User: My target is a NIPSNAP domain-containing protein from Gammaproteobacteria: MKIVELREYRIKPGKTAEWLSWMREELLPYQRSKGMIIIDTYVRQNEDGSDSFIWLREFASESVRQQVYANTYDQWWVTNIRPRVFTLIEEDSISVKLLQPVEL

My starting design is a nanobody: QWQLVESGGGLVQAGGSLRLSCTASGFTFSKYLMGWYRQTAGNEREWVAFISKDDGTNYADSVKGRFTISRDNAKNTVYLQMNSLKPEDTAVYYCAAIEISNLGSLGPKFYWGQGTPVTVSS

How does it sit on the target?

Expert: The predictions cannot place it with confidence. All structures and binding effects here are computed rather than measured. Numbering runs sequentially along each chain, not by an antibody scheme.

User: Would replacing the binder's Phe110 with Leu make binding weaker or stronger?

Expert: Weaker, by prediction. Neither version of this CDR3 residue gives a reliable pose, so contacts cannot explain why.

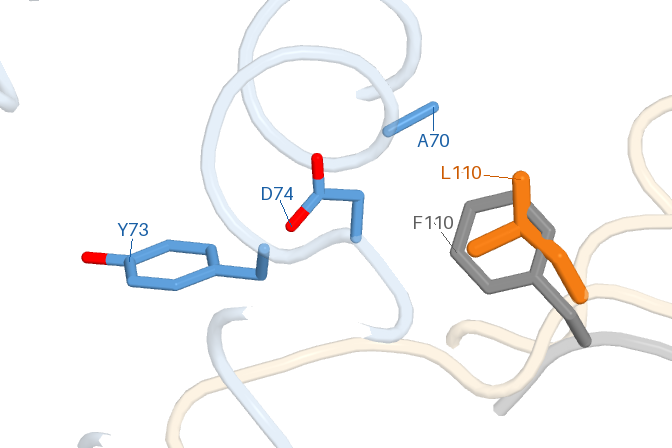
Phe110 to Leu, with the old side chain gray, the new one orange, and target Ala70, Tyr73 and Asp74 blue. In every panel, a dashed line is a polar contact in that particular model; the text follows the consensus of the predictions, so the two can differ.

User: Does Ser52 to Met, in CDR2, favour or disfavour binding?

Expert: It disfavours predicted binding. The placement remains uncertain, leaving no contacts to interpret.

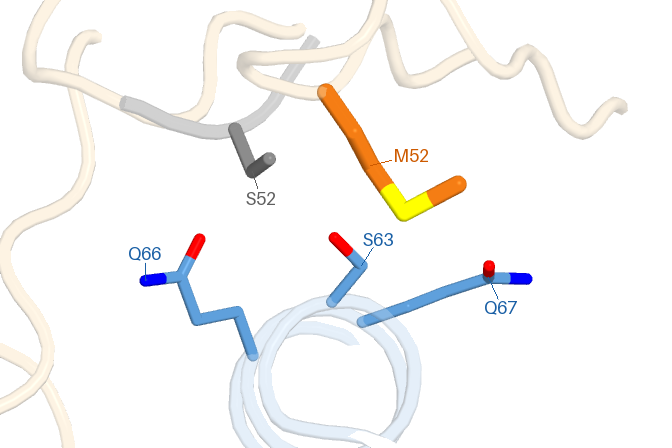
Ser52 to Met, with target Ser63, Gln66 and Gln67.

User: Should Ser52 to Ala, Glu99 to Asp, Leu103 to Pro and Gly104 to Pro together keep, gain or lose binding?

Expert: They are expected to lose binding. These CDR2 and CDR3 replacements yield no dependable pose, and none can be blamed individually.

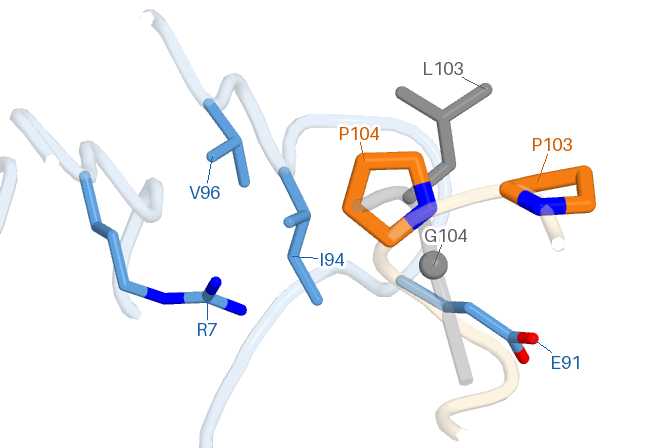
Leu103 to Pro and Gly104 to Pro, with target Arg7, Ile94 and Val96.

User: After Pro108 to Val, does the nanobody bind more or less avidly?

Expert: Far more avidly, the predictions suggest. A confident pose appears, with Val108 of CDR3 against the target's Tyr69 and Tyr73. Its branched hydrocarbon plausibly suits those aromatic rings, and removing proline may free the loop to fit. This becomes the working design, on which further replacements build.

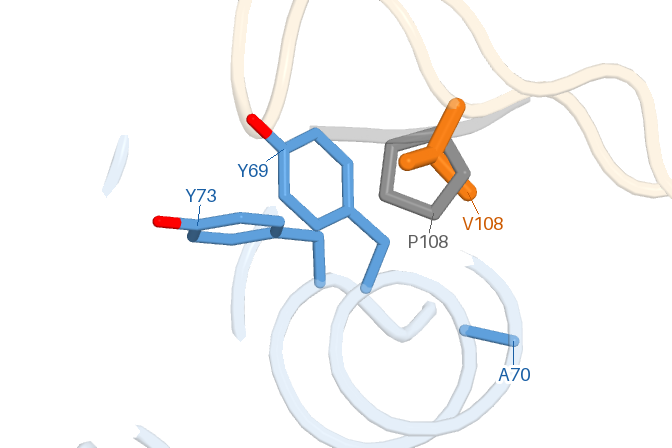
Pro108 to Val, with target Tyr69, Ala70 and Tyr73.

User: Would Phe110 to Gln bind more weakly than the working design, or more strongly?

Expert: More weakly, as modelled. Phe110 rests on the target's helical Ala70, whereas Gln meets Asp74 instead. Losing that nonpolar contact may matter, as may losing binder Asn102's hydrogen bond to target Arg7, despite new bonds elsewhere.

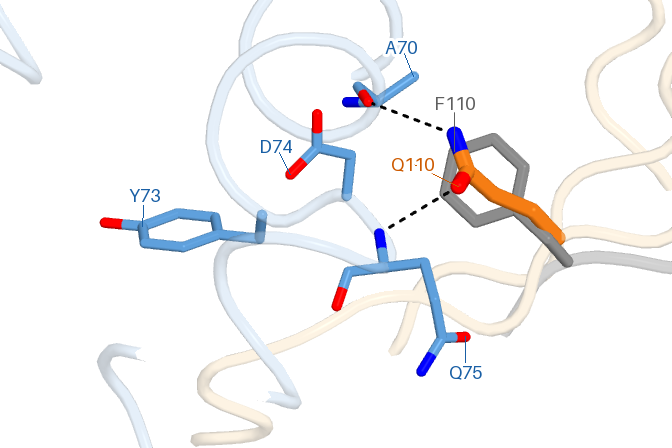
Phe110 to Gln, with target Ala70 and Asp74.

User: Comment on Phe50 to Trp, Asn58 to Glu, Gly104 to Val and Leu106 to Glu together.

Expert: They strongly disfavour predicted binding, and the pose becomes uncertain. Previously, Phe50 and Asn58 both touch target Gln67, Gly104 grazes the surface, and Leu106 lies against target Arg82 and Phe86. Charging that hydrophobic position could be costly, but this design isolates no cause.

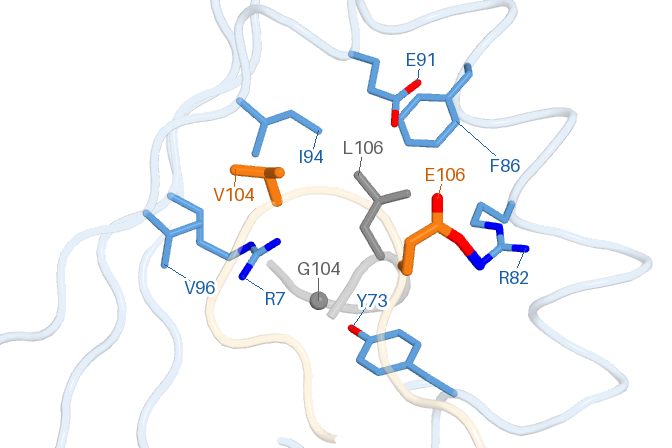
Leu106 to Glu and Gly104 to Val, with target Arg7, Arg82 and Phe86.

User: Is Gly104 to Lys expected to keep, gain or lose binding?

Expert: It is expected to lose binding. Glycine lightly brushes target Arg7, Arg57, Tyr69 and Tyr73. Lysine reaches Ile94, but the pose shifts and binder Asn102 lets go of target Arg7, Val96 and Leu98, suggesting that the added bulk displaces the loop.

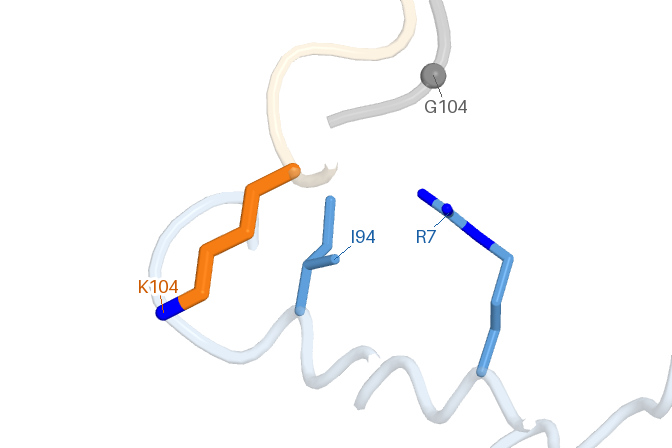
Gly104 to Lys, with target Arg7 and Ile94 and the old binder laid onto the new pose.

User: After Ser52 to Ala, Gly56 to Asp, Leu103 to Val and Gly104 to Pro, is binding more or less avid?

Expert: Less avid, by prediction. Ala52 still touches target Ser63, Asp56 hydrogen-bonds to it, and Pro104 meets target Ile94. However, Val103 has no lasting contact, binder Asn102 loses target Arg7 and Leu98, and binder Ser105 leaves target Tyr73. Those CDR3 losses may outweigh the gains.

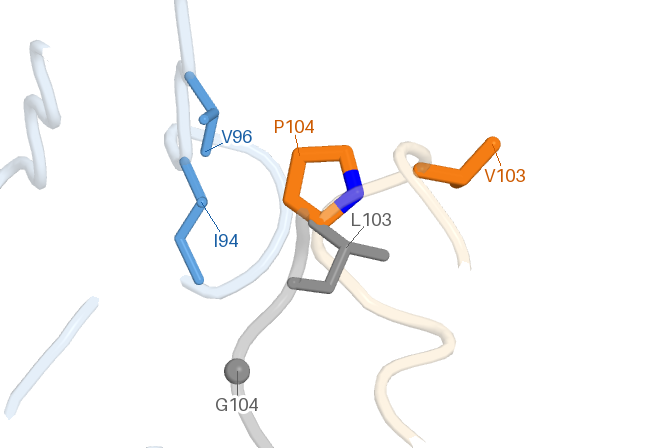
Gly104 to Pro and Leu103 to Val, with target Ile94 and Val96 and the old binder laid onto the new pose.

User: Would Gly104 to Leu make binding weaker or stronger?

Expert: Much weaker, as computed. Leucine only skims target Phe86 and Ile94, while neighbouring Ser105 loses target Tyr73 and Trp77. The larger side chain apparently disturbs the loop for little return.

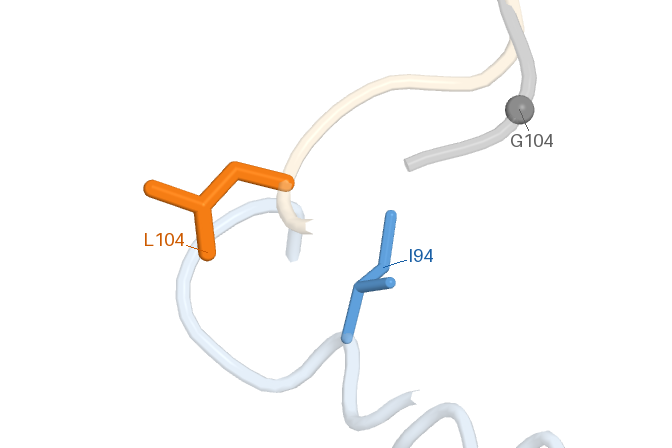
Gly104 to Leu, with target Ile94 and the old binder laid onto the new pose.

User: Does Phe50 to Trp alone favour or disfavour binding?

Expert: Neither; predicted binding is about the same. Both rings cover the target's helical Gln67, Ala70 and Asn71, though binder Asn58 loses its packing against Gln67. Either aromatic seems adequate here in CDR2, and the working design keeps Phe.

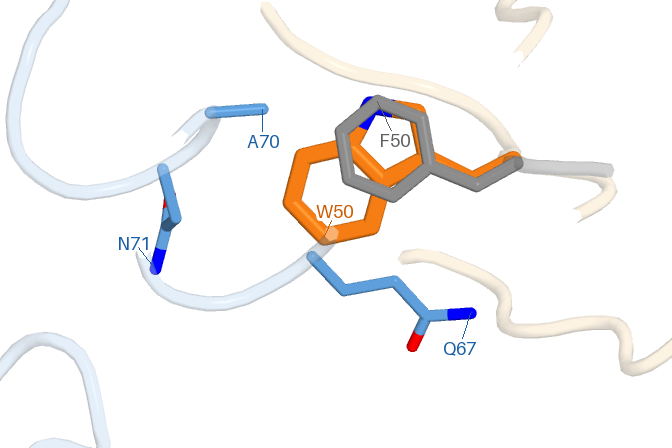
Phe50 to Trp, with target Gln67, Ala70 and Asn71.

User: Should Ser52 to Arg keep, gain or lose binding?

Expert: It is predicted to lose a great deal. Both residues touch target Ser63, and binder Glu44 even gains contact with target Trp76, so the contacts do not explain the drop.

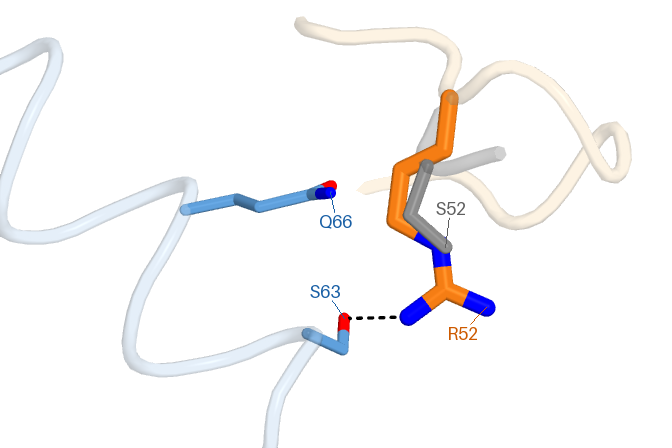
Ser52 to Arg, with target Ser63 and Gln66.

User: With Val108 now present, does Phe110 to Leu bind more or less avidly?

Expert: Far less avidly, the predictions indicate. Phe110 lies on target Ala70, but with Leu no reliable pose remains. Since Gln also does worse, the aromatic ring may supply something that hydrophobicity alone cannot.

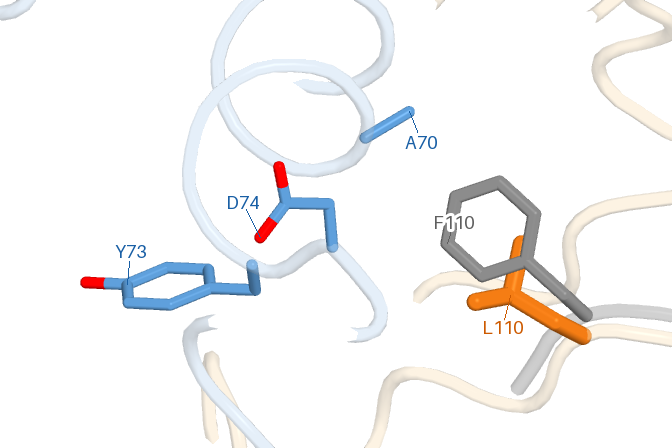
Phe110 to Leu, with target Ala70, Tyr73 and Asp74.

User: Would Gly104 to Phe make binding weaker or stronger?

Expert: Much weaker, as modelled, and the nanobody can no longer be placed confidently. A rigid ring may not fit where glycine skirts the target's arginines and tyrosines.

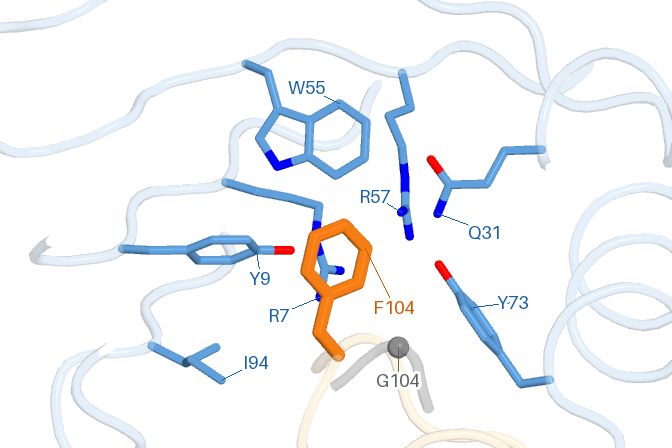
Gly104 to Phe laid onto the earlier pose, with target Arg7, Arg57 and Tyr73.

User: Comment on combining Ser52 to Ala, Gly56 to Glu, Leu103 to Val and Gly104 to Lys.

Expert: It disfavours computed binding. Ala52 and Glu56 touch target Ser63, Val103 contacts target Tyr69 and Val96 while its backbone bonds to Arg7, and Lys104 meets target Ile94. Binder Asn102 loses the same contacts as with Lys104 alone, and the additions apparently do not compensate.

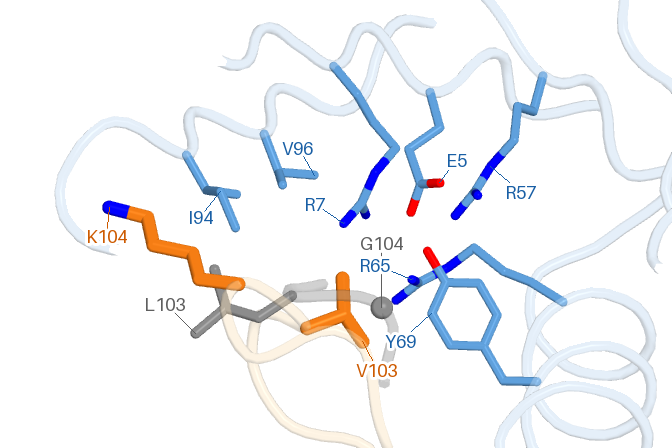
Leu103 to Val and Gly104 to Lys, with target Arg7, Tyr69, Ile94 and Val96.

User: Is Leu106 to Asp expected to keep, gain or lose binding?

Expert: A loss is expected. Leucine nestles against target Arg82 and Phe86, whereas aspartate merely grazes Tyr73, and binder Asn102's bond to target Arg7 disappears. Despite Arg82's positive charge, this patch seems to prefer a hydrocarbon to a short acid.

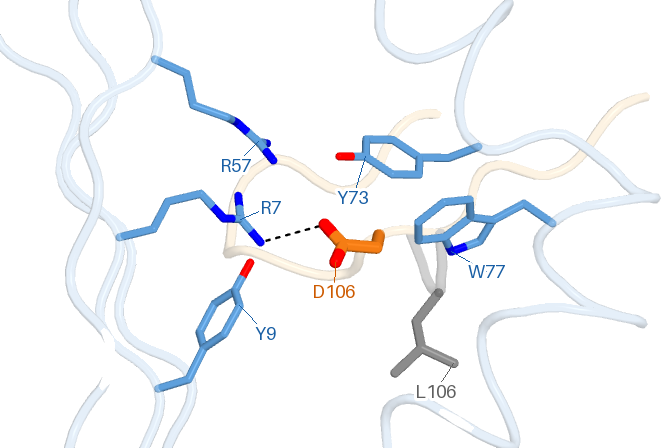
Leu106 to Asp, with target Tyr73 and Trp77 and the old binder laid onto the new pose.

User: After Asn58 to Thr, is binding more or less avid?

Expert: Less avid, by prediction. Threonine touches target Ser63, Val64 and Gln67 but lacks asparagine's hydrogen bond to Gln67, and binder Phe50 loses target Asn71. CDR3 gains backbone bonds, however, so the contacts give no clear explanation.

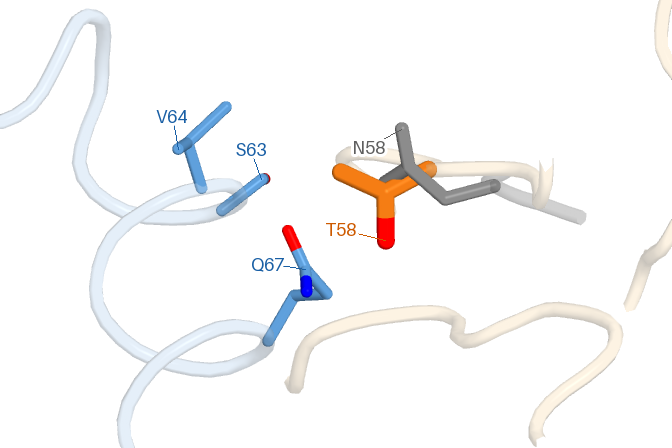
Asn58 to Thr, with target Ser63, Val64 and Gln67.

User: Would Gly56 to Leu make binding weaker or stronger?

Expert: Stronger, as modelled. Glycine hardly reaches target Ser63, while leucine rests on it and bonds to Gln67 through its backbone. Binder Ser52 and Asp54 gain hydrogen bonds to Gln67 and Ser63 respectively, although Asn58 releases Gln67. CDR2 seems better seated on the helix, and Leu56 joins Val108 in the working design.

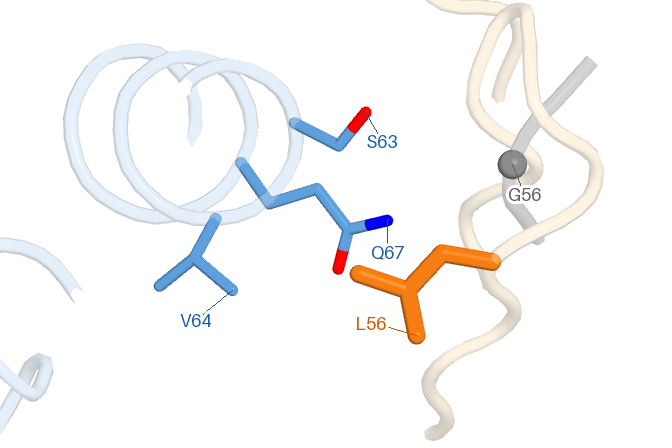
Gly56 to Leu, with target Ser63, Val64 and Gln67.

User: Do Glu99 to Asp, Ile100 to Thr, Gly104 to Lys and Lys109 to Leu together favour or disfavour binding?

Expert: They favour predicted binding and are all kept. Thr100 preserves isoleucine's contacts with target Gln66 and Tyr69, adding side-chain and backbone hydrogen bonds to Arg65 as binder Ser101 loses its own. Lys104 meets target Ile94, and binder Leu103 takes over Asn102's backbone bond to target Arg7. Positions 99 and 109 make no lasting contact before or after. Threonine's hydroxyl is a plausible contributor, but no single replacement can be credited.

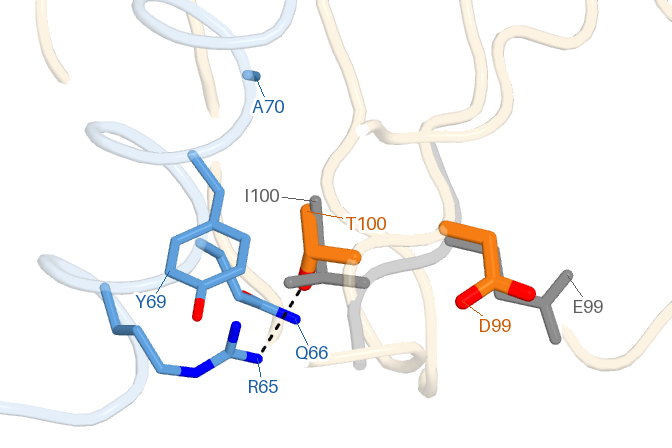
Ile100 to Thr and Glu99 to Asp, with target Arg65, Gln66 and Tyr69.

User: Which design is best overall, and what does this target want?

Expert: The best carries Leu56, Asp99, Thr100, Lys104, Val108 and Leu109, and is predicted to bind far better than the start: QWQLVESGGGLVQAGGSLRLSCTASGFTFSKYLMGWYRQTAGNEREWVAFISKDDLTNYADSVKGRFTISRDNAKNTVYLQMNSLKPEDTAVYYCAAIDTSNLKSLGVLFYWGQGTPVTVSS

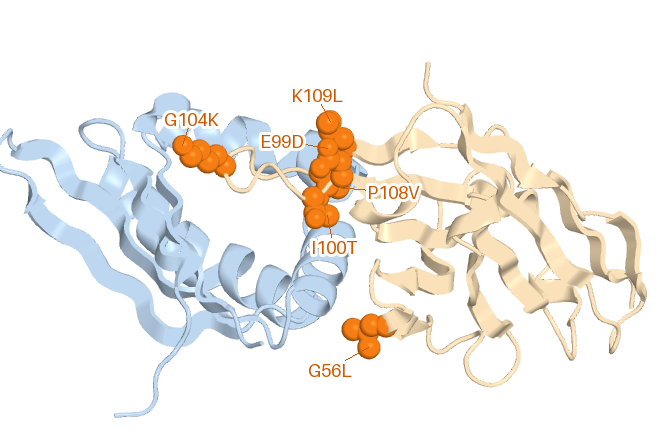
The final complex, with the target pale blue, the binder pale orange and side chains that differ from the start as orange spheres.

The predictions favour hydrophobic contacts bordered by hydrogen bonds. In CDR3, that means Val108 on target Tyr69, Ala70 and Tyr73, Leu106 against target Arg82, Val85, Phe86 and Ile94, and Leu103 reaching the target's strand residues Val96 and Leu98, with polar Thr100 bonding to target Arg65. In CDR2, they favour an aromatic at 50 and leucine at 56 along the target helix, with small polar Ser52 and Asp54 supplying hydrogen bonds.

They disfavour proline at binder position 108, aspartate at 106, long side chains such as Met or Arg at 52, threonine at 58, and exchanging Phe110 for Leu or Gln. Position 104 depends on context: bulky hydrophobic residues fare very poorly, and lysine, unfavourable alone, is part of an improvement only alongside the replacements at 99, 100 and 109.